# Substitutions in a nanobody against a Bacteroidota response regulatory domain-containing protein

The target was a response regulatory domain-containing protein from Bacteroidota.

Target sequence: MLSPLRILVAEDEDTNYLYLSALLTRFNHSVFRAVNGKEAVDFIRETDDVDLVLMDIKMPVLNGYDALKLIKKLKPYLPVVAQTAYALSDDEQNIRAAGFDGYIAKPIMKNQLVNIIDSIHKH

Starting nanobody, numbered sequentially: QVQLQESGGGLVQAGGSLRLSCVASGRTSSLAQMVWFRQAPGKERKFVAAINIVMIDYAESVKGRFTISRDNAKNTVHLQMNSLKPEDTAVYYCHSLALRSPGQYWGKGTQVTVSS

The predicted pose of the binder on its target:
């Protein structure tokens, strides 16, 4: 683990967020929460202190695909990793085509989370 | 607006015990997670233990020796620290995350010194 990251978790389900925040905190990361895509975009617009976004694709108000588009316009090099309920091959193609830097399938396992974070930070 | 205040730090001999407390005040009903971090001189701040309504978790180096607990009536989190080692010497920080917003909060820290 190189250094602590500042991670925005865009997640509308409290139980999922609580699980993710505990895992990320265990690995010394700093965690911010957005409860929908609009709040995620607003947070990214208002601050430069985010190293990674974990974005749930299905969210109210503004979904993860639309939020990604706006975030990439604001900060093209900010890594955005999709959280998906189930990864079929079609989901992976759509996620990559949309411009996500990676994805992780729910339920998110500790090793998957560590691996995707390390992979994104090394290129 | 949430304010976190740690207490209970001090000097103790190796093998001894301390109990840290962190009292939250302000708009505390929106807090999701309470966390202890520690920072030894010249080192990065590191996770010690966390508690939320879903789980309790510990750094591997403190498992079996430290216990985190929460008193919701008093908006207080405790860290019971047993079998202390010189390696546990650090400033201990209380940290909290807002549940439904980006907010996060830090206390000013309390010094723990474990002499050999």
């Amino acid at each position: 683990m190189l250094s602590p990251l500042r991670i925005l978790v865009a997640e509308d389900e409290d139980t999922n967020y609580l699980y993710l925040s505990a895992l990320l905190t265990r690995f010394n990361h700093s965690v911010f929460r957005a409860v929908n895509g609009k709040e995620a975009v607003d947070f990214i617009r208002e601050t430069d202190d985010v190293d990674l976004v974990l974005m749930d694709i299905k969210m109210p108000v503004l979904n993860g695909y639309d939020a990604l588009k706006l975030i990439k316009k604001l900060k093209p090099y900010l890594p955005v990793v999709a959280q998906t309920a189930y990864a079929l091959s079609d989901d992976e193609q759509n996620i990559r085509a949309a411009g996500f830097d990676g994805y992780i399938a729910k339920p998110i396992m500790k090793n998957q989370l560590v691996n995707i974070i390390d992979s994104i930070h090394k290129h | 607006q949430v304010q976190l205040q740690e207490s209970g730090g001090g000097l103790v001999q190796a093998g001894g015990s301390l109990r840290l407390s962190c009292v939250a005040s302000g708009r505390t009903s929106s807090l999701a997670q309470m966390v202890w971090f520690r920072q030894a001189p010249g080192k990065e701040r590191k996770f010690v233990a966390a508690i939320n309504i879903v789980m309790i978790d510990y750094a591997e180096s403190v498992k079996g020796r430290f216990t985190i607990s929460r008193d919701n009536a008093k908006n207080t989190v405790h860290l019971q620290m047993n079998s202390l080692k010189p390696e546990d010497t650090a400033v201990y920080y209380c940290h909290s995350l807002a549940l439904r917003s980006p907010g996060q909060y830090w206390g000013k820290g309390t010094q723990v010194t474990v002499s050999s």

All structures and outcomes described here were computed, not measured.

## Step 1: Y58S, L97I

Against the starting design, Y to S at position 58 with L to I at position 97 was predicted to make a better binder. In CDR2, S58 kept the hydrogen bond to target R26, which used the binder's backbone and needed no ring. In CDR3, I97 remained marginal. Binder R100 switched its salt bridge from target D14 to E39, though the gain had no clear single cause. This variant became the current lead.

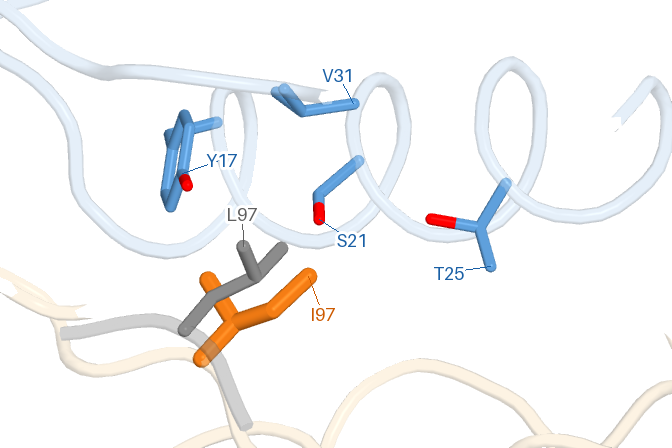
L97I near target Y17, S21, T25 and V31, with the old side chain gray, the new one orange and target residues blue. Each close-up shows one of several predicted models, with close polar atoms joined by dashes; the text follows the consensus of the predictions, so the two can differ.

## Step 2: M55K, L99F

Our model suggested that M to K at position 55 with L to F at position 99 hindered recognition. K55 kept contact with target A22 but lost Y19, perhaps because a charge suited that helical patch poorly. F99 preserved leucine's contacts with target D14, L18 and R33.

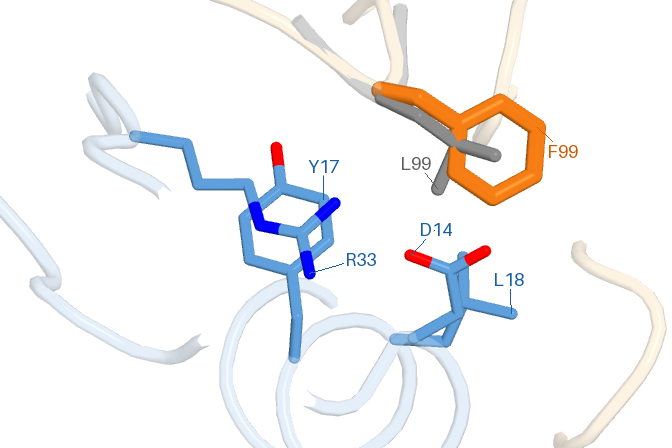
L99F beside target D14, Y17, L18 and R33.

## Step 3: I53M, M55W

With I to M at position 53 and M to W at position 55, the binder was expected to bind far less strongly. No reliable complex emerged. The original CDR2 residues rested against target L18, Y19 and A22, where tryptophan may have been too bulky.

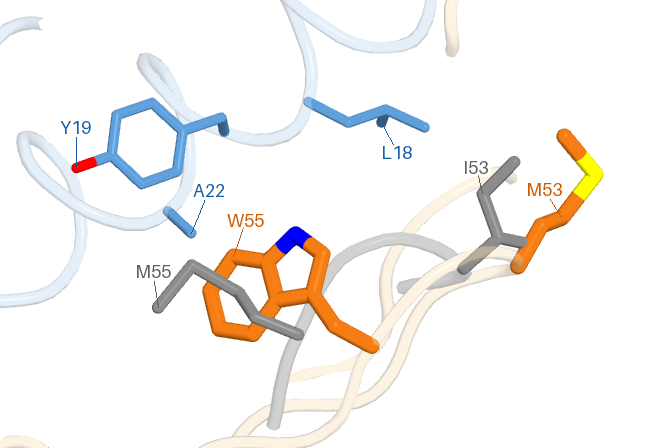
M55W and I53M beside target L18, Y19 and A22.

## Step 4: V54T, S101Q

The variant with V to T at position 54 and S to Q at position 101 bound more weakly than the current lead in the model. T54, similar in shape but polar, lost valine's packing against target T15, L18 and Y19. The longer Q101 lost serine's hydrogen bond to the target R33 backbone, and binder R100 lost its salt bridge.

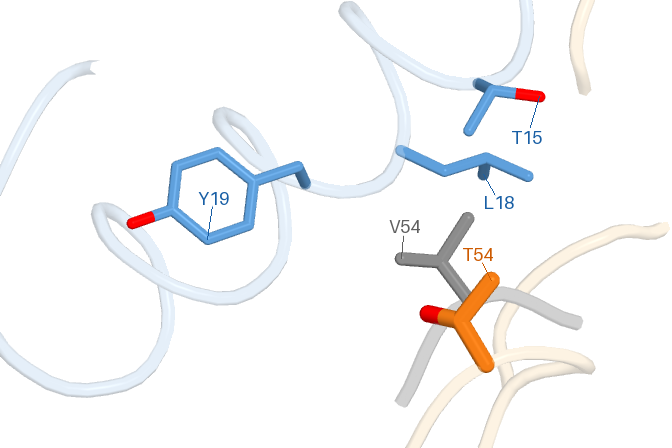
V54T beside target T15, L18 and Y19.

## Step 5: S58Q, A98V

S to Q at position 58 with A to V at position 98 was predicted to leave a poorer binder. Q58 retained the backbone bond to target R26, and V98, like alanine, only grazed target Y17. Binder R100 swung from target E39 back to D14, a possible but unproven cause.

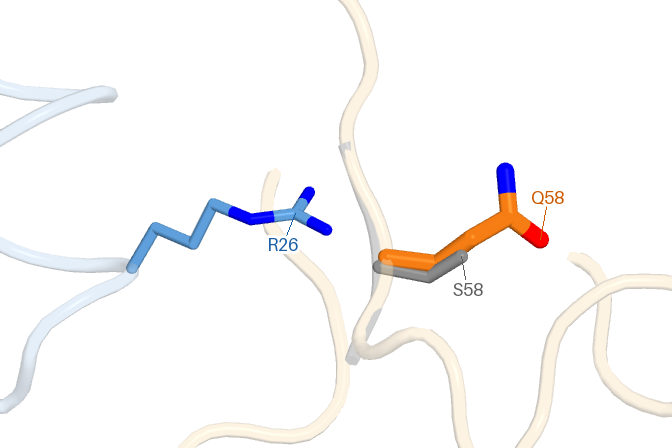
S58Q beside target R26.

## Step 6: D57R, L99F, S101N

Our model suggested that D to R at position 57, L to F at position 99 and S to N at position 101 severely hindered recognition. The binder's placement became uncertain. D57 had formed a salt bridge with target R26, so arginine plausibly turned attraction into repulsion, though the two CDR3 substitutions could also have contributed.

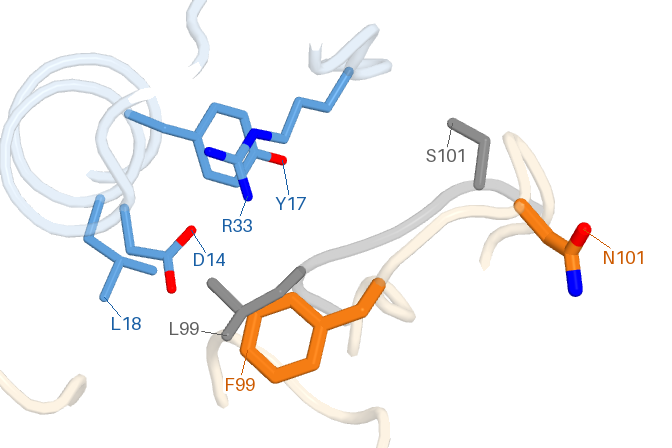
L99F and S101N, overlaid on the current lead's pose, with target D14, Y17, L18 and R33.

## Step 7: N52S, V54T, S101D

Given N to S at position 52, V to T at position 54 and S to D at position 101, the binder was expected to bind much less strongly. No dependable pose was found. The substitutions put at risk the binder's hydrogen bonds to the backbone of target L18 and R33, along with V54's nonpolar packing.

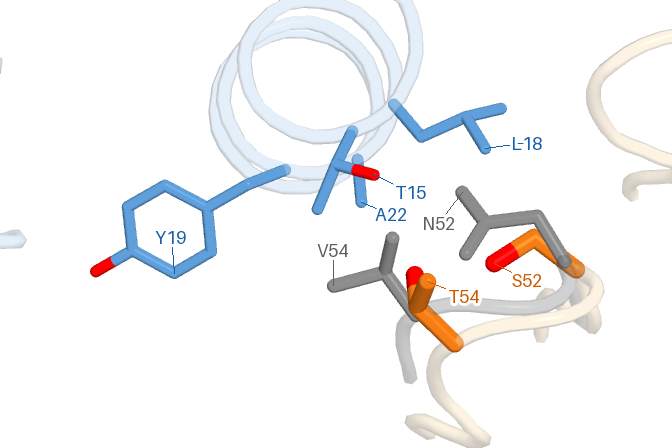
V54T and N52S beside target T15, L18, Y19 and A22.

## Step 8: M55E, L99F, R100E

Combining M to E at position 55, L to F at position 99 and R to E at position 100 gave far weaker predicted binding. The complex could not be modelled confidently. E100 replaced the partner of target E39 with a like charge, while E55 put an acid where methionine had packed, and either could have been costly.

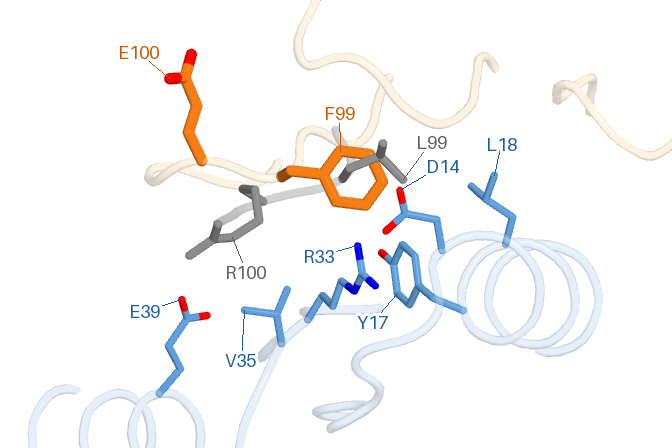
L99F and R100E, overlaid on the current lead's pose, with target D14, L18, R33, V35 and E39.

## Step 9: D57R, A98P

D to R at position 57 with A to P at position 98 was predicted to leave a much poorer binder. Again, reversing the charge facing target R26 coincided with an unresolved pose. Proline may also have constrained CDR3 near target Y17.

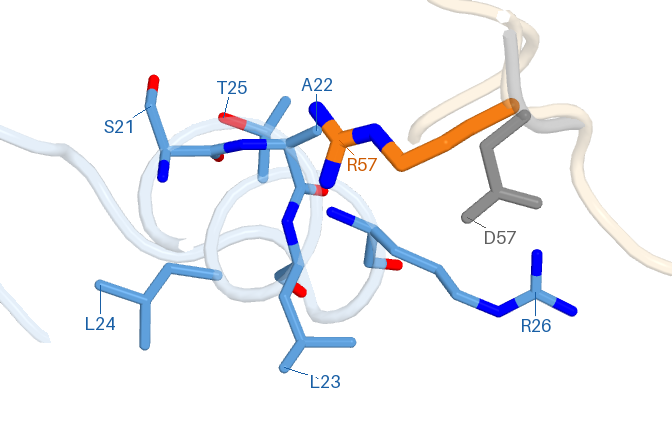
D57R, overlaid on the current lead's pose, with target A22, T25 and R26.

## Step 10: Q33L, S101R

Our model suggested that Q to L at position 33 with S to R at position 101 left recognition about the same. In CDR1, L33 gave up hydrogen bonds to target S21, A22 and T25 but packed against the latter two. R101 traded the bond to target R33 for contact with F43 and a salt bridge to E46. Gains and losses may have cancelled, and neither substitution was kept.

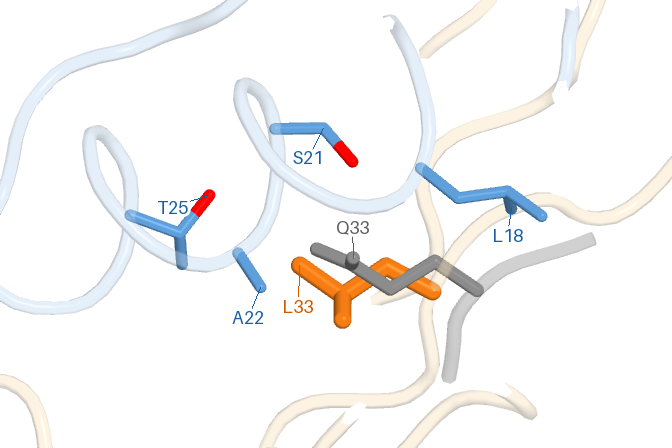
Q33L beside target L18, S21, A22 and T25.

## Step 11: V35S, N52L

With V to S at position 35 and N to L at position 52, the binder was expected to bind far less strongly. Its position on the target was left in doubt. Serine offered less surface for packing against target T25, and leucine's side chain could not hydrogen-bond to the target L18 backbone.

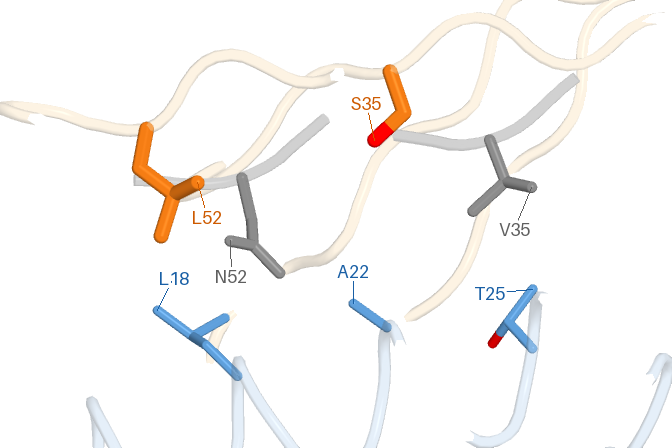
N52L and V35S beside target L18, A22 and T25.

## Step 12: I97K, L99M

The variant with I to K at position 97 and L to M at position 99 was computed to bind much more weakly. It yielded no trustworthy pose. Although I97 only brushed target Y17, S21 and T25, lysine there may have buried a charge. Methionine also replaced a branched side chain against target D14 and L18.

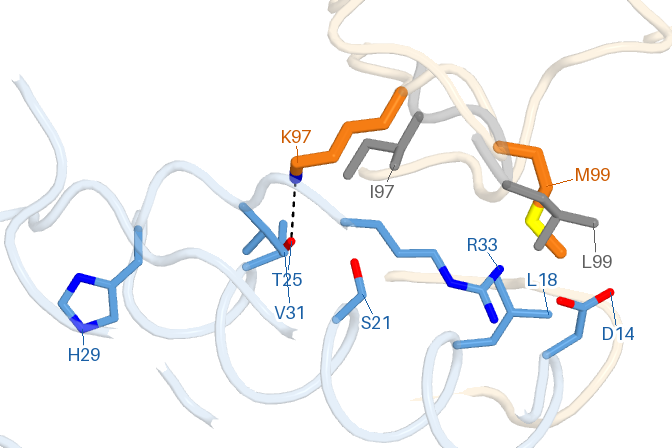
L99M and I97K near target D14, L18, S21, T25 and R33.

## Step 13: S58Y, L99F, S101G

S to Y at position 58, L to F at position 99 and S to G at position 101 were predicted to leave a far poorer binder. The restored Y58 and F99 kept their predecessors' contacts, but G101 lost the hydrogen bond to target R33. Binder R100 again left target E39 for D14, suggesting that CDR3 had shifted.

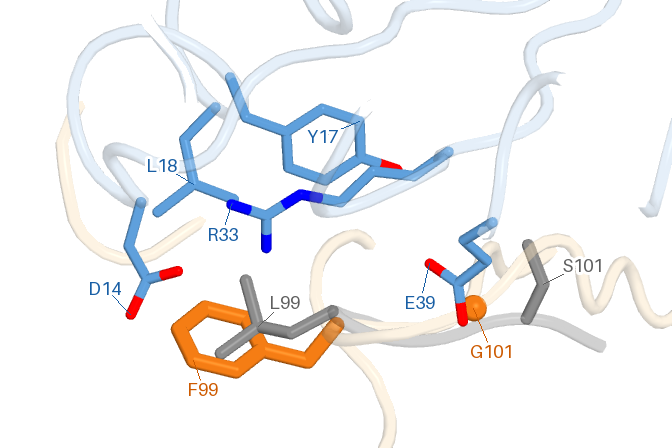
L99F and S101G near target D14, Y17, L18, R33 and E39.

## Step 14: N52E, L99F

Our model suggested that N to E at position 52 with L to F at position 99 greatly hindered recognition. No convincing complex formed. Since F99 had been accommodated before, the likelier cause was glutamate, which lacked asparagine's donor for the target L18 backbone.

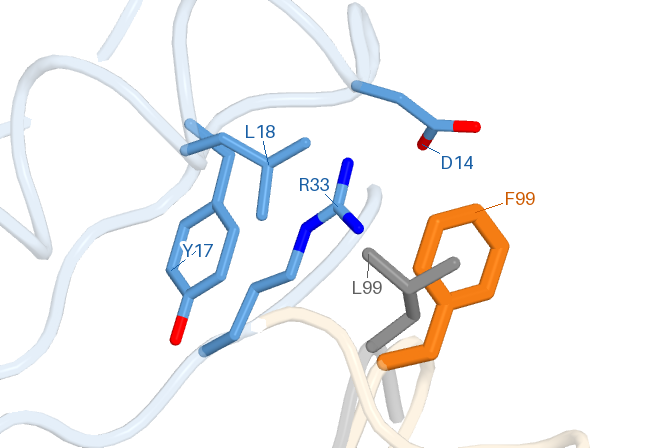
L99F beside target D14, Y17, L18 and R33.

## Step 15: A32Y, Q104F

With A to Y at position 32 and Q to F at position 104, the binder was expected to bind much less strongly. The pose was unreliable. Tyrosine may have crowded target L18, which alanine had only skimmed, and phenylalanine's ring could not replace glutamine's hydrogen bond to the target V31 backbone.

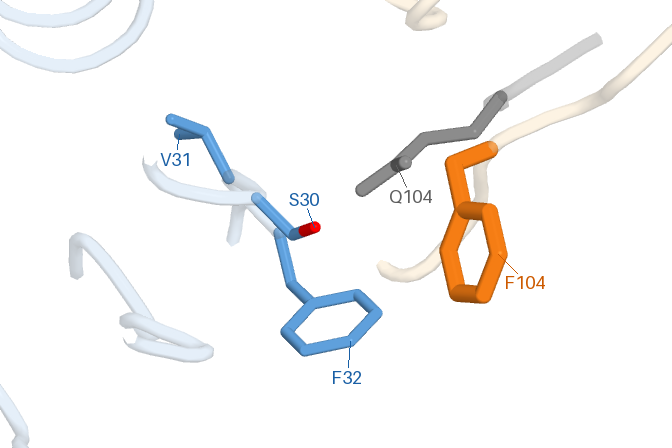
Q104F beside target S30, V31 and F32.

## Step 16: R100S, Q104A

R to S at position 100 with Q to A at position 104 gave far weaker modelled binding than the current lead. S100 lost both the packing on target V35 and the salt bridge to E39, while A104 lost the hydrogen bond to target V31. Some CDR1 and CDR2 contacts also disappeared, suggesting that CDR3 helped seat the whole binder.

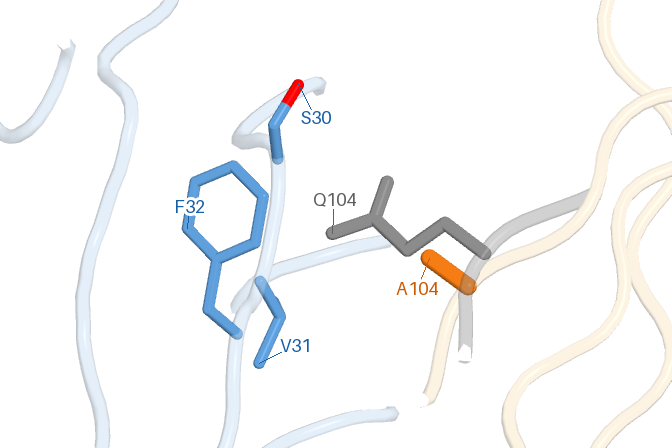
Q104A beside target S30, V31 and F32.

## Step 17: M55V, A98G, S101N

M to V at position 55, A to G at position 98 and S to N at position 101 were predicted to make a better binder. V55 still packed against target Y19 and A22, G98 stayed at the edge of Y17, and N101 preserved the bond to the target R33 backbone. These unchanged contacts did not explain the gain. All three were carried into the current lead.

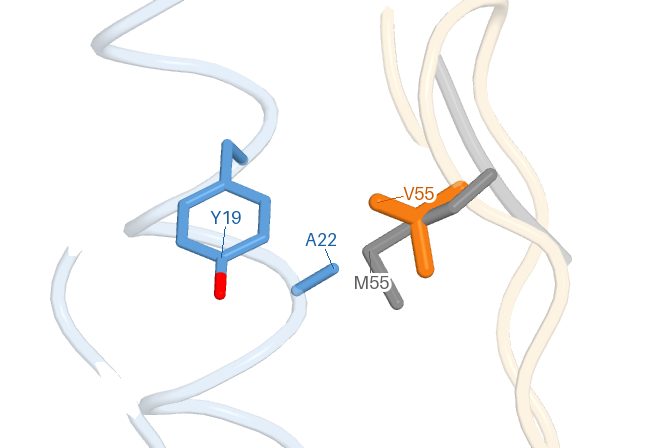
M55V beside target Y19 and A22.

## Step 18: N52Y, V54Y, V55I

Our model suggested that N to Y at position 52, V to Y at position 54 and V to I at position 55 sharply hindered recognition. Y52 lost target L18 and lay against A22, Y54 scarcely reached T15, and I55 made no lasting contact. Binder Q33 also lost hydrogen bonds to target A22 and T25, as though the added bulk had pushed the binder off the helix.

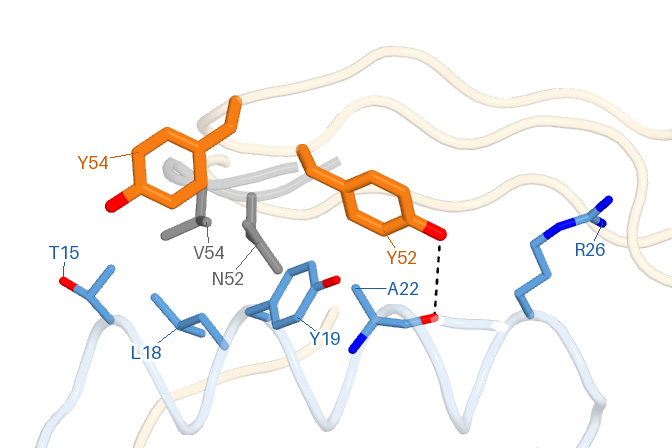
V54Y and N52Y near target T15, L18, Y19, A22 and R26.

## Step 19: L99F, Q104N

With L to F at position 99 and Q to N at position 104, the binder was expected to bind more strongly. F99 kept target D14, L18 and R33 but lost packing on Y17, which gained a hydrogen bond from the binder's G98 backbone. N104 retained the bond to target V31 while releasing F32. Neither substitution could be credited alone, but F99's earlier setbacks may have reflected its companions. Both were kept.

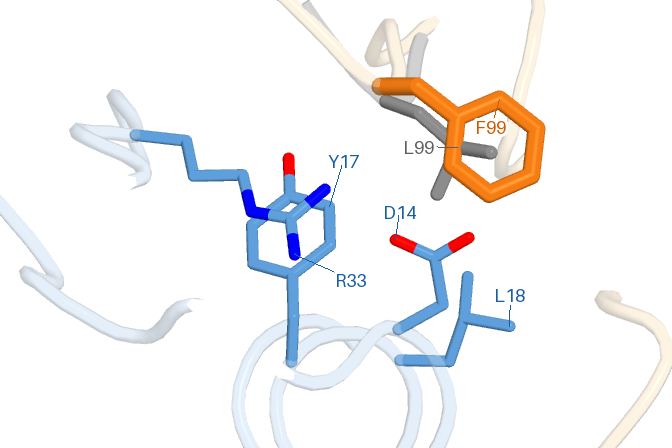
L99F beside target D14, Y17, L18 and R33.

## What the predictions favored

The best design combined steps 1, 17 and 19, and was predicted to bind far better than the start, with a confidently modelled interface.

Final sequence: QVQLQESGGGLVQAGGSLRLSCVASGRTSSLAQMVWFRQAPGKERKFVAAINIVVIDSAESVKGRFTISRDNAKNTVHLQMNSLKPEDTAVYYCHSIGFRNPGNYWGKGTQVTVSS

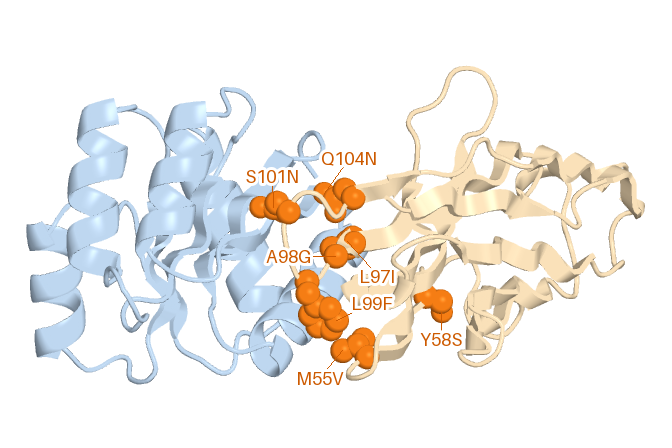
The final complex, with the target pale blue, the binder pale orange and side chains that differ from the start as orange spheres.

Along the target helix from T15 to T25, the predictions favored modest nonpolar side chains at binder positions 53 to 55, with N52 bonding to the target L18 backbone. Binder V35, F37 and F47 covered target T25, and Q33 supplied hydrogen bonds, although leucine there was tolerated alongside R101.

The favored designs paired opposite charges, with binder D57 (eventually joined by E60) facing target R26 and binder R100 facing target E39. In CDR3, they placed leucine or phenylalanine at 99 against target L18. Serine or asparagine at 101 and an amide at 104 bonded to the backbone of target R33 and V31, respectively.

The predictions argued against reversing those charges, replacing N52, crowding CDR2 with aromatic rings, adding polarity at 54, 55 or 97, or removing the amide at 104. Because every step combined substitutions, these preferences for individual positions remained inferences.